The target was a response regulator from Alphaproteobacteria.

Target sequence: MKRSADDGERRVLVVEDSLLIAMDMESLVGDCGCRVVGPVADVASGLEVARQHELDGALLDINLGDERVWPVAELLDQQGVPFVLTTGYSSSEIPPRFGDREVLQKPVALEDLQRALGLIGVLPN

Starting minibinder sequence: SYPRIVRLEVHKLSDNEKLIVLFLSDGSTESITVKKVDGFYEVRNAKTGELIRKMSEERARYAVARGRGINRVLREANVIEPAEEQ

Predicted complex (target, then binder):
Amino acid sequence: MKRSADDGERRVLVVEDSLLIAMDMESLVGDCGCRVVGPVADVASGLEVARQHELDGALLDINLGDERVWPVAELLDQQGVPFVLTTGYSSSEIPPRFGDREVLQKPVALEDLQRALGLIGVLPN
Amino acid sequence: SYPRIVRLEVHKLSDNEKLIVLFLSDGSTESITVKKVDGFYEVRNAKTGELIRKMSEERARYAVARGRGINRVLREANVIEPAEEQ
Repeated sequence: MKRSADDGERRVLVVEDSLLIAMDMESLVGDCGCRVVGPVADVASGLEVARQHELDGALLDINLGDERVWPVAELLDQQGVPFVLTTGYSSSEIPPRFGDREVLQKPVALEDLQRALGLIGVLPN
Repeated sequence: SYPRIVRLEVHKLSDNEKLIVLFLSDGSTESITVKKVDGFYEVRNAKTGELIRKMSEERARYAVARGRGINRVLREANVIEPAEEQ
């Protein structure tokens, strides 16, 4: 039997192409009291998950190897699912339509993730 | 989705640094180092040197007491003494 969507935990998609970083995000999201959906490593998988699962939020790594996460961000925006962006070493140009999203620099600290998830309404204040 | 961890190996590199090799269900491996520096633990990708997480010793003890992902890896490798819960 598939897991119930209403088990009391907020469901947060993680899109990140590095296994070790994805495992770290899994730890951090879990420490926030949320359930990780995924993690998934690419745009195609992110789109599939967003279409097939109810989500309360998402963590989106802007750079996924040779591609950018924006198609996933666009779908989530259309669905009304809030999200936080994560970024690595260098700045990435963020489309103006997403210029107001929370952006966290990797390595992500638990306290910063908690605050960001609270600001977007995934966690209570 | 990502492959699952099927086995861990822990190797001592020095008095304050351990290497953890993650054997994955698809036959591949990943490796991290855990190094204690000045009251902090640094977790790095052993192959690239990328810093994955840095946390105080106190935070690390609470993180490994329970959790998933890297927290679980650190707990199962027994490289950080977990905080007591009572």

All structures here are computed models, and the binding outcomes drawn from them are predictions, not measurements.

## Mutant 1: Y2S and S31Y

Binder Y2, in a loop, hydrogen-bonded to the backbone of target E16, D17 and S18 and lay against S18, L19, A22, P39, V40 and A41, while binder S31 only grazed target L20. Modeled together, Y2S and S31Y appeared to impair binding relative to the starting design.

S2 reached only target P39 and E26, the latter by a hydrogen bond, and Y31 still just grazed L20. Binder L22 and L24 also lost their target contacts. Removing a ring that covered so much surface was the likelier cause, though the pair was not separated. The starting design was kept.

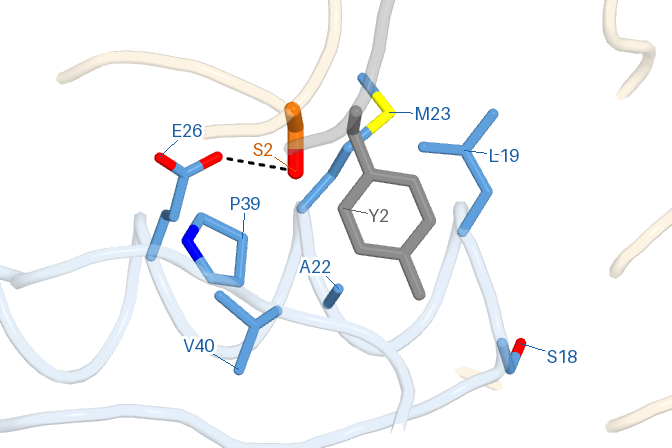
Y2S near target L19, A22, E26 and P39, with the old side chain in gray, the new one in orange and target residues in blue. In every panel, a dashed line is a polar contact in that particular model; the text follows the consensus of the predictions, so the two can differ.

## Mutant 2: L22K

Binder L22, on the second strand, rested against target M23. L22K left the binder's predicted hold on the target far looser than that of the starting design.

The mutant could not be placed reliably on the target, so its contacts were unknown. A charged lysine probably suited this nonpolar site poorly, and it may also have disturbed the binder's fold.

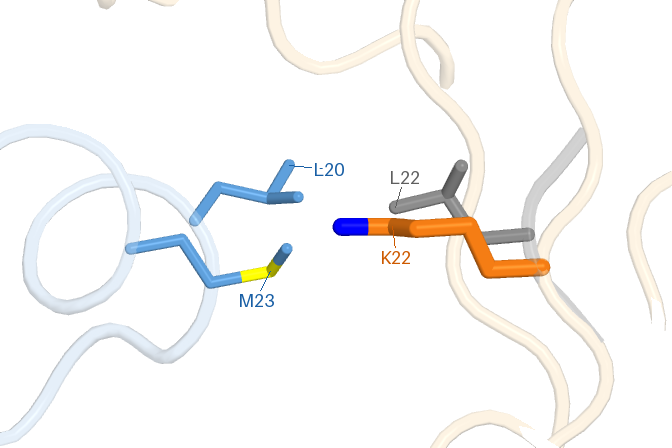
L22K with target L20 and M23.

## Mutant 3: I5F and L51Q

Two binder loop residues changed: I5, which touched target M23, and L51, which touched target P107. For I5F with L51Q, the prediction was essentially flat binding.

F5 made only a glancing contact with M23, and Q51 still met P107. Neither site seemed to depend on its original aliphatic side chain, and the starting design stayed.

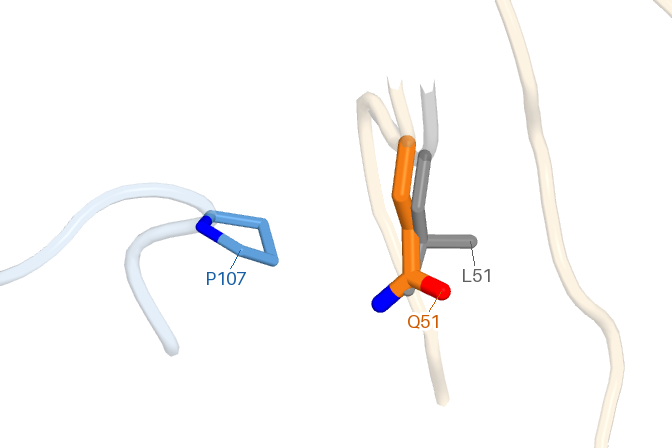
L51Q beside target P107.

## Mutant 4: V43I and I70L

Binder V43, on the fourth strand, had no lasting target contact. Binder I70, in the second helix, sat against target M23 and D24 and made backbone hydrogen bonds to M23 and S27. With V43I and I70L in place, the binder was predicted to outperform the starting design.

L70 kept those interactions, and I43 remained off the interface. Binder V73 gained contact with target M23, while Y2 let go of target D17 and S18. Leucine generally suits helices better than isoleucine and may have seated this one better, but neither substitution could be credited alone. Both were carried forward.

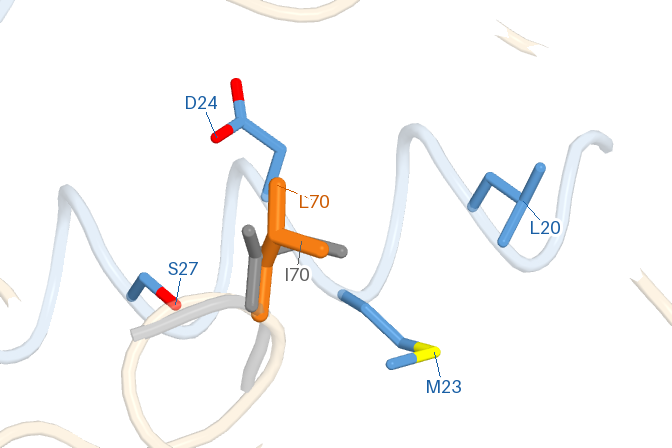
I70L among target L20, M23, D24 and S27.

## Mutant 5: E30D

Binder E30, on the third strand, lay against target L20. In the model, E30D appeared to leave binding much as in the best design so far.

D30 still reached L20, and binder Y2 gained a hydrogen bond to the backbone of target V40. The shorter acid apparently served as well, but it was not adopted.

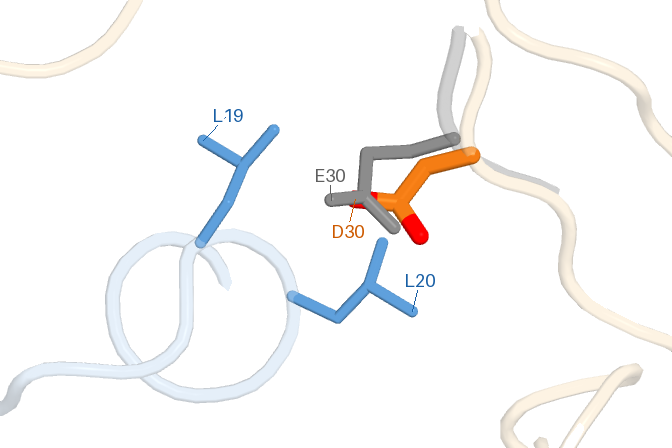
E30D next to target L19 and L20.

## Mutant 6: Y2F

Binder Y2 now hydrogen-bonded to the backbone of target E16 and touched L19, A22, P39, V40 and A41. Y2F tightened the predicted hold compared with the best design so far.

F2 gave up the hydrogen bond and the V40 contact but added target D17 and S18. A hydroxyl must shed water to enter an interface, so its hydrogen bond does not always pay. Without it, the ring may have settled more comfortably on this largely nonpolar patch. Y2F was carried forward.

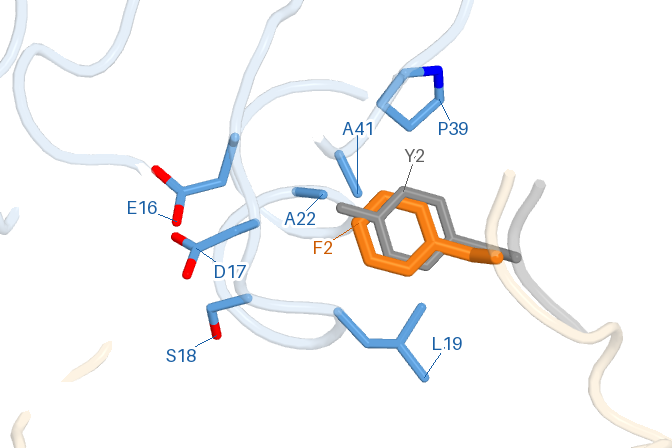
Y2F with target D17, S18, L19, A22, P39 and A41.

## Mutant 7: D38N

Binder D38 sat in a loop and made no consistent target contact. The computed call for D38N was about level with the best design so far.

N38 also stayed clear of the target. A salt bridge between binder R68 and target E9 disappeared at no evident cost, suggesting that it contributed little. D38 was retained.

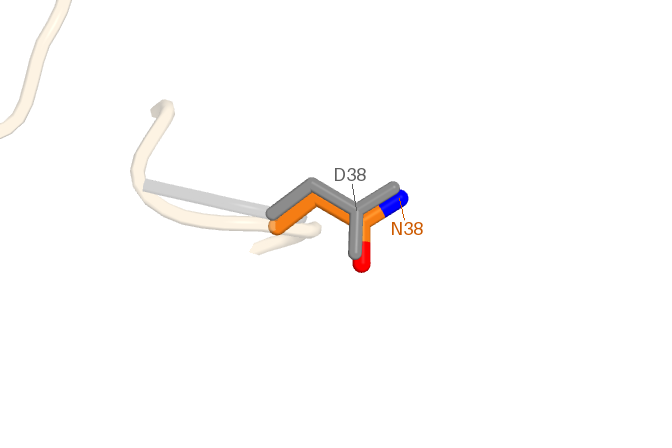
D38N, with no target residue near enough to be drawn.

## Mutant 8: L51Y and R68Y

Binder L51 touched target P107, and binder R68, also in a loop, made a salt bridge with target E9 and a backbone hydrogen bond to S27. Carrying L51Y and R68Y, the binder was predicted to underperform the best design so far.

Y51 still met P107, and Y68 kept the backbone bond but not the salt bridge. Losing a positive charge near an acidic target may have hurt, yet mutant 7 had shed the same bridge harmlessly, so the contacts did not fully explain the decline. Both substitutions were dropped.

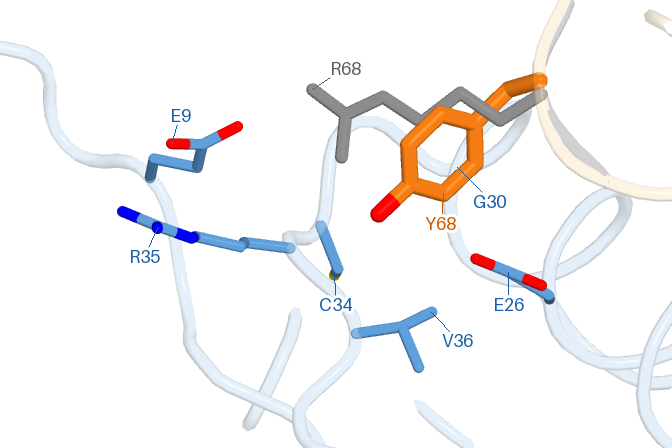
R68Y with target residues including E9, E26 and G30.

## Mutant 9: K36L

Binder K36, on the third strand, did not regularly engage the target. When K36L was modeled, binding appeared largely unaffected.

L36 found no partner either, and binder I52 lost contact with target I21. A hydrophobic side chain presumably offered little with no target surface to cover, and K36 stayed.

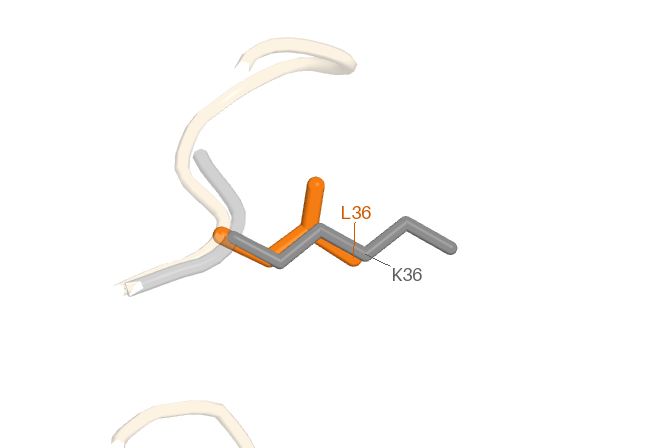
K36L, with no target residue in drawing range.

## Mutant 10: N71M

Binder N71, in the second helix, touched target S27, bonded to it through the backbone and also hydrogen-bonded to target D31. N71M made the predicted grip firmer than that of the best design so far.

M71 kept only the backbone bond, and binder L22 and R68 lost their links to target M23 and E9, respectively. However, binder R53 now reached target L28, and binder R66 formed a salt bridge with D31. The benefit was probably indirect, with methionine favoring the helix or letting its neighbors rearrange. N71M was carried forward.

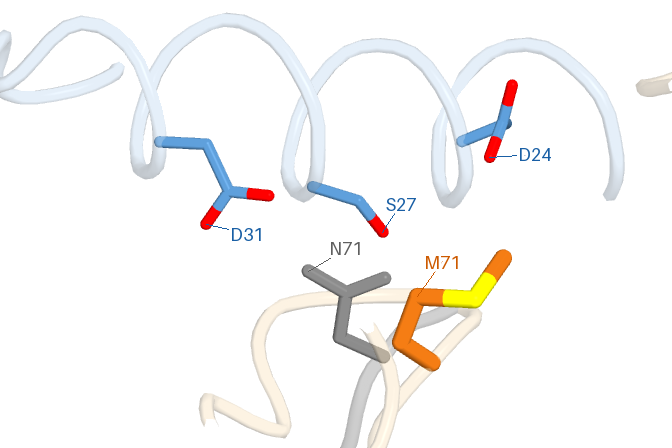
N71M near target D24, S27 and D31.

## Mutant 11: L22M and I32S

Binder L22 now only brushed target L20, while binder I32, on the third strand, pressed against it. For L22M with I32S, predicted binding was sharply down from the best design so far.

M22 met L20, but S32 hardly did, and binder E30 and N45 lost it too. New contacts with target L19 and I21 did not compensate. A small polar serine probably broke up the cover around L20, although L22M may have shared the blame. Neither was kept.

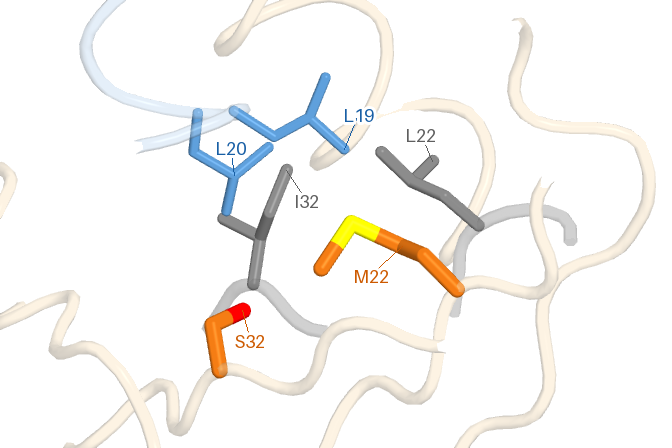
L22M and I32S with target L19 and L20.

## Mutant 12: L70Y

Binder L70 lay against target M23 and D24, with backbone hydrogen bonds to M23 and S27. With L70Y, the binder was predicted to fall far short of the best design so far.

Y70 still touched M23 and D24 and added a hydrogen bond to D24, but both backbone bonds vanished, as did the one from binder M71 to target S27. The bulky ring probably pushed the helix away from a site where isoleucine and leucine had fitted. L70 remained.

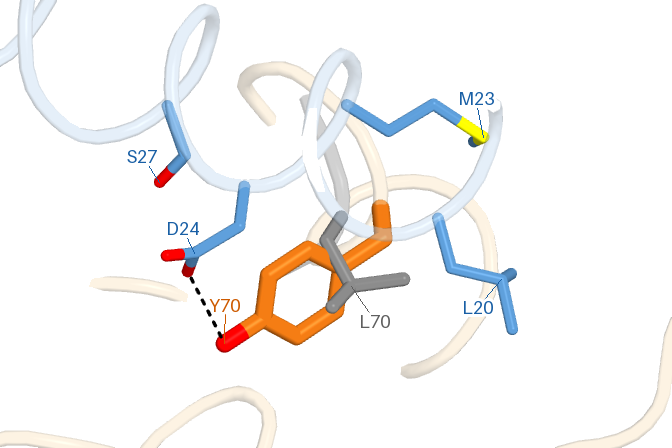
L70Y amid target L20, M23, D24 and S27.

## Mutant 13: R53L

Binder R53, on the fifth strand, formed a salt bridge with target D24 and lay along D24 and L28. Modeling R53L indicated severely impaired binding relative to the best design so far.

L53 still touched D24 but lost both the bridge and L28. Arginine had probably supplied two things that leucine could not: a countercharge for the aspartate and the length to reach L28. R53 was retained.

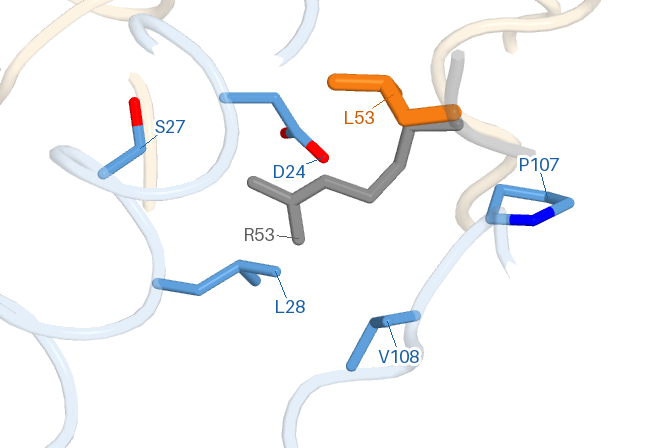
R53L with target residues including D24, S27 and L28.

## Mutant 14: Y62R

Binder Y62, in the first helix, had no persistent target partner. Y62R left the predicted hold about as it was.

R62 found none either. Extra positive charge seemed of little use without an acid to pair with, and the substitution was not taken up.

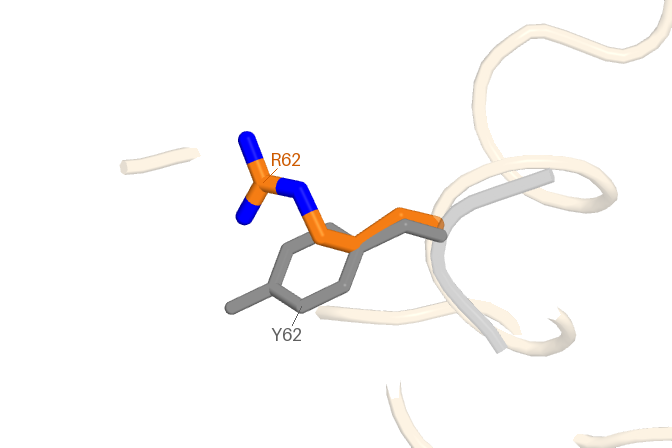
Y62R, with no target residue close enough to appear.

## Mutant 15: N45I and R59M

Binder N45, on the fourth strand, touched target L20, and binder R59, in the first helix, made a salt bridge with target E111. The prediction for N45I with R59M was little change from the best design so far.

I45 met both L20 and I21 of the target, whereas M59 only skimmed E111. Binder I52 and V73 lost their respective contacts with target L20 and M23. Gains and losses may have canceled, or neither change mattered much. The pair was set aside.

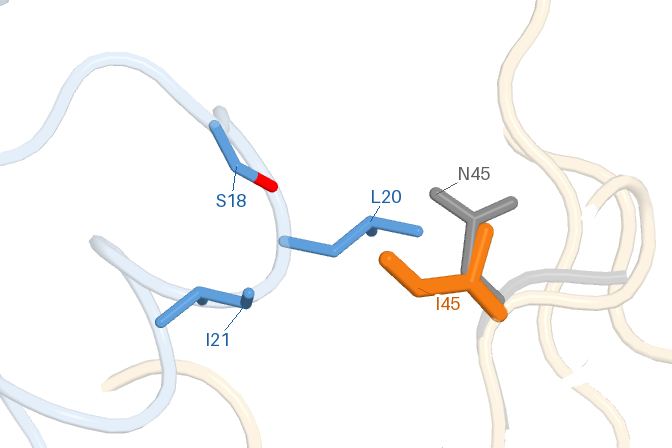
N45I beside target S18, L20 and I21.

## Mutant 16: F2Y and G69L

Binder F2 covered target D17, S18, L19, A22, P39 and A41, while binder G69, in the loop before the second helix, lightly touched target M23, E26 and S27. With F2Y and G69L, the binder was predicted to do far worse than the best design so far.

Y2 shifted to target L19, M23 and P39 and hydrogen-bonded to E26. L69 pressed against E26 and S27, and binder R66 lost target D31. Tyrosine had already trailed phenylalanine at position 2, and leucine may have crowded or strained a loop suited to glycine. Their shares could not be separated, and both were discarded.

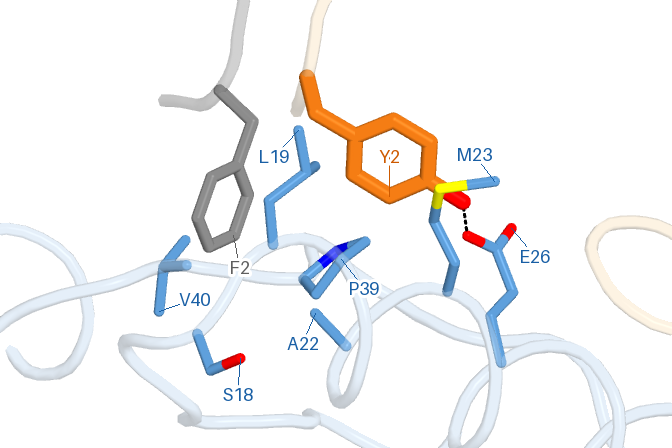
F2Y with target residues including L19, M23, E26 and P39.

## Mutant 17: F2W and R66K

Binder F2 occupied its patch around target L19, A22 and P39, and binder R66, in the first helix, held a salt bridge with target D31. Modeled as a pair, F2W and R66K appeared to leave binding roughly unchanged.

W2 touched target D17, S18, L19 and A41 and hydrogen-bonded to the backbone of P39, while K66 scarcely reached D31. The patch apparently had room for a larger ring, though opposing effects could have been hidden. F2 and R66 stayed.

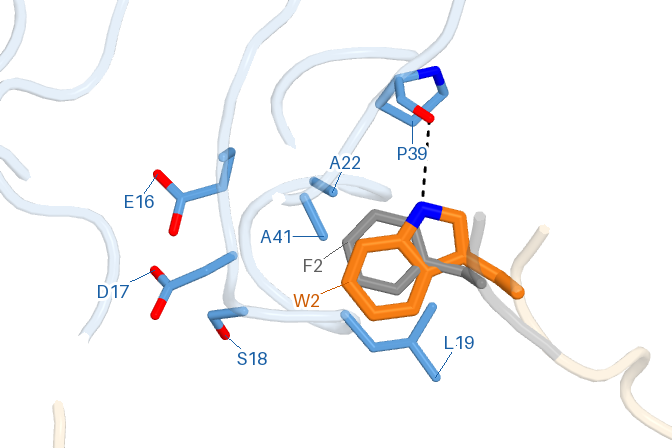
F2W with target residues including D17, S18, L19, P39 and A41.

## Mutant 18: R66Q

Binder R66 both lay against target D31 and paired with its charge. After R66Q, the predicted hold was about as tight as in the best design so far.

Q66 kept the contact without the salt bridge. That bridge was thus probably dispensable, and unlikely to have been the main source of the gain from N71M. R66Q was not adopted.

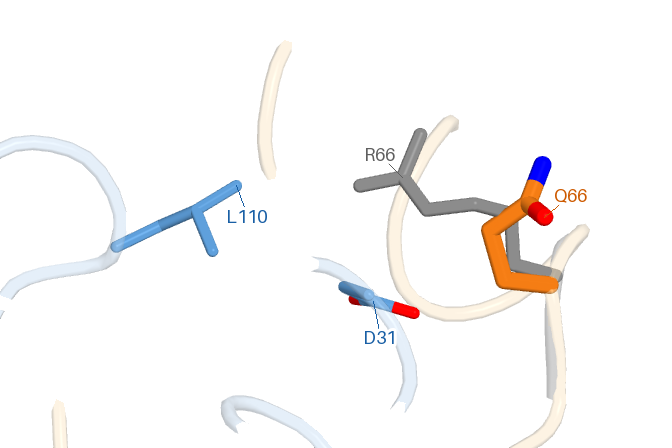
R66Q near target D31 and L110.

## Mutant 19: I5Q

Binder I5 rested against target M23. For I5Q, computed binding was more or less flat against the best design so far.

Q5 made no lasting target contact, and binder V73 also left M23, while binder L22 returned to it. As mutant 3 had suggested, position 5 seemed tolerant, perhaps because other residues could cover M23. I5 was kept.

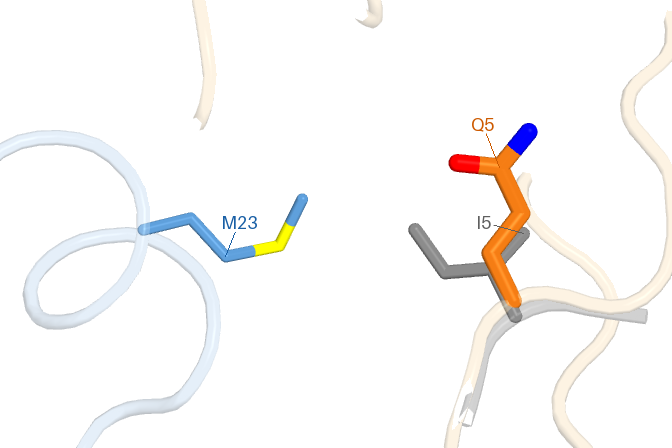
I5Q with target M23.

## The overall best design

The overall best was mutant 10, which combined Y2F, V43I, I70L and N71M. It was predicted to bind far better than the starting design, and its interface was modeled with confidence.

Final sequence: SFPRIVRLEVHKLSDNEKLIVLFLSDGSTESITVKKVDGFYEIRNAKTGELIRKMSEERARYAVARGRGLMRVLREANVIEPAEEQ

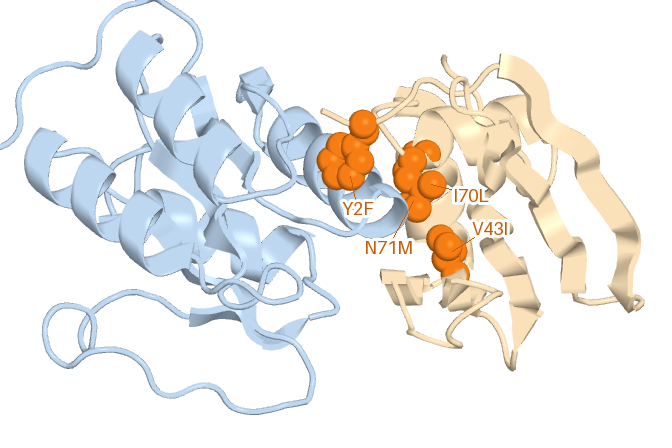
The whole final complex, with the target in pale blue, the binder in pale orange and side chains that differ from the start as orange spheres.

## What the predictions favor

The predictions favored an aromatic ring at binder position 2, over the target patch around L19, A22, P39 and A41. Phenylalanine beat tyrosine, while tryptophan was tolerated and serine fared poorly, each in a double mutant. At binder position 70 they favored an aliphatic side chain such as leucine, which fitted against target M23 and D24 and preserved the backbone hydrogen bonds to M23 and S27. Methionine did better than asparagine at neighboring position 71.

Binder R53, paired with target D24 and reaching L28, was the charged residue with the clearest predicted value. The salt bridges to target E9, D31 and E111 looked more expendable, and binder positions 5, 36, 38 and 62 tolerated change without gain. The models also favored keeping L22 and I32 as hydrophobic cover near target L20 and M23, along with G69 and R68, though the evidence for the last three came from double mutants.

The changes predicted most clearly to be worth avoiding were lysine at binder position 22, a bulky ring at 70 and the loss of arginine at 53.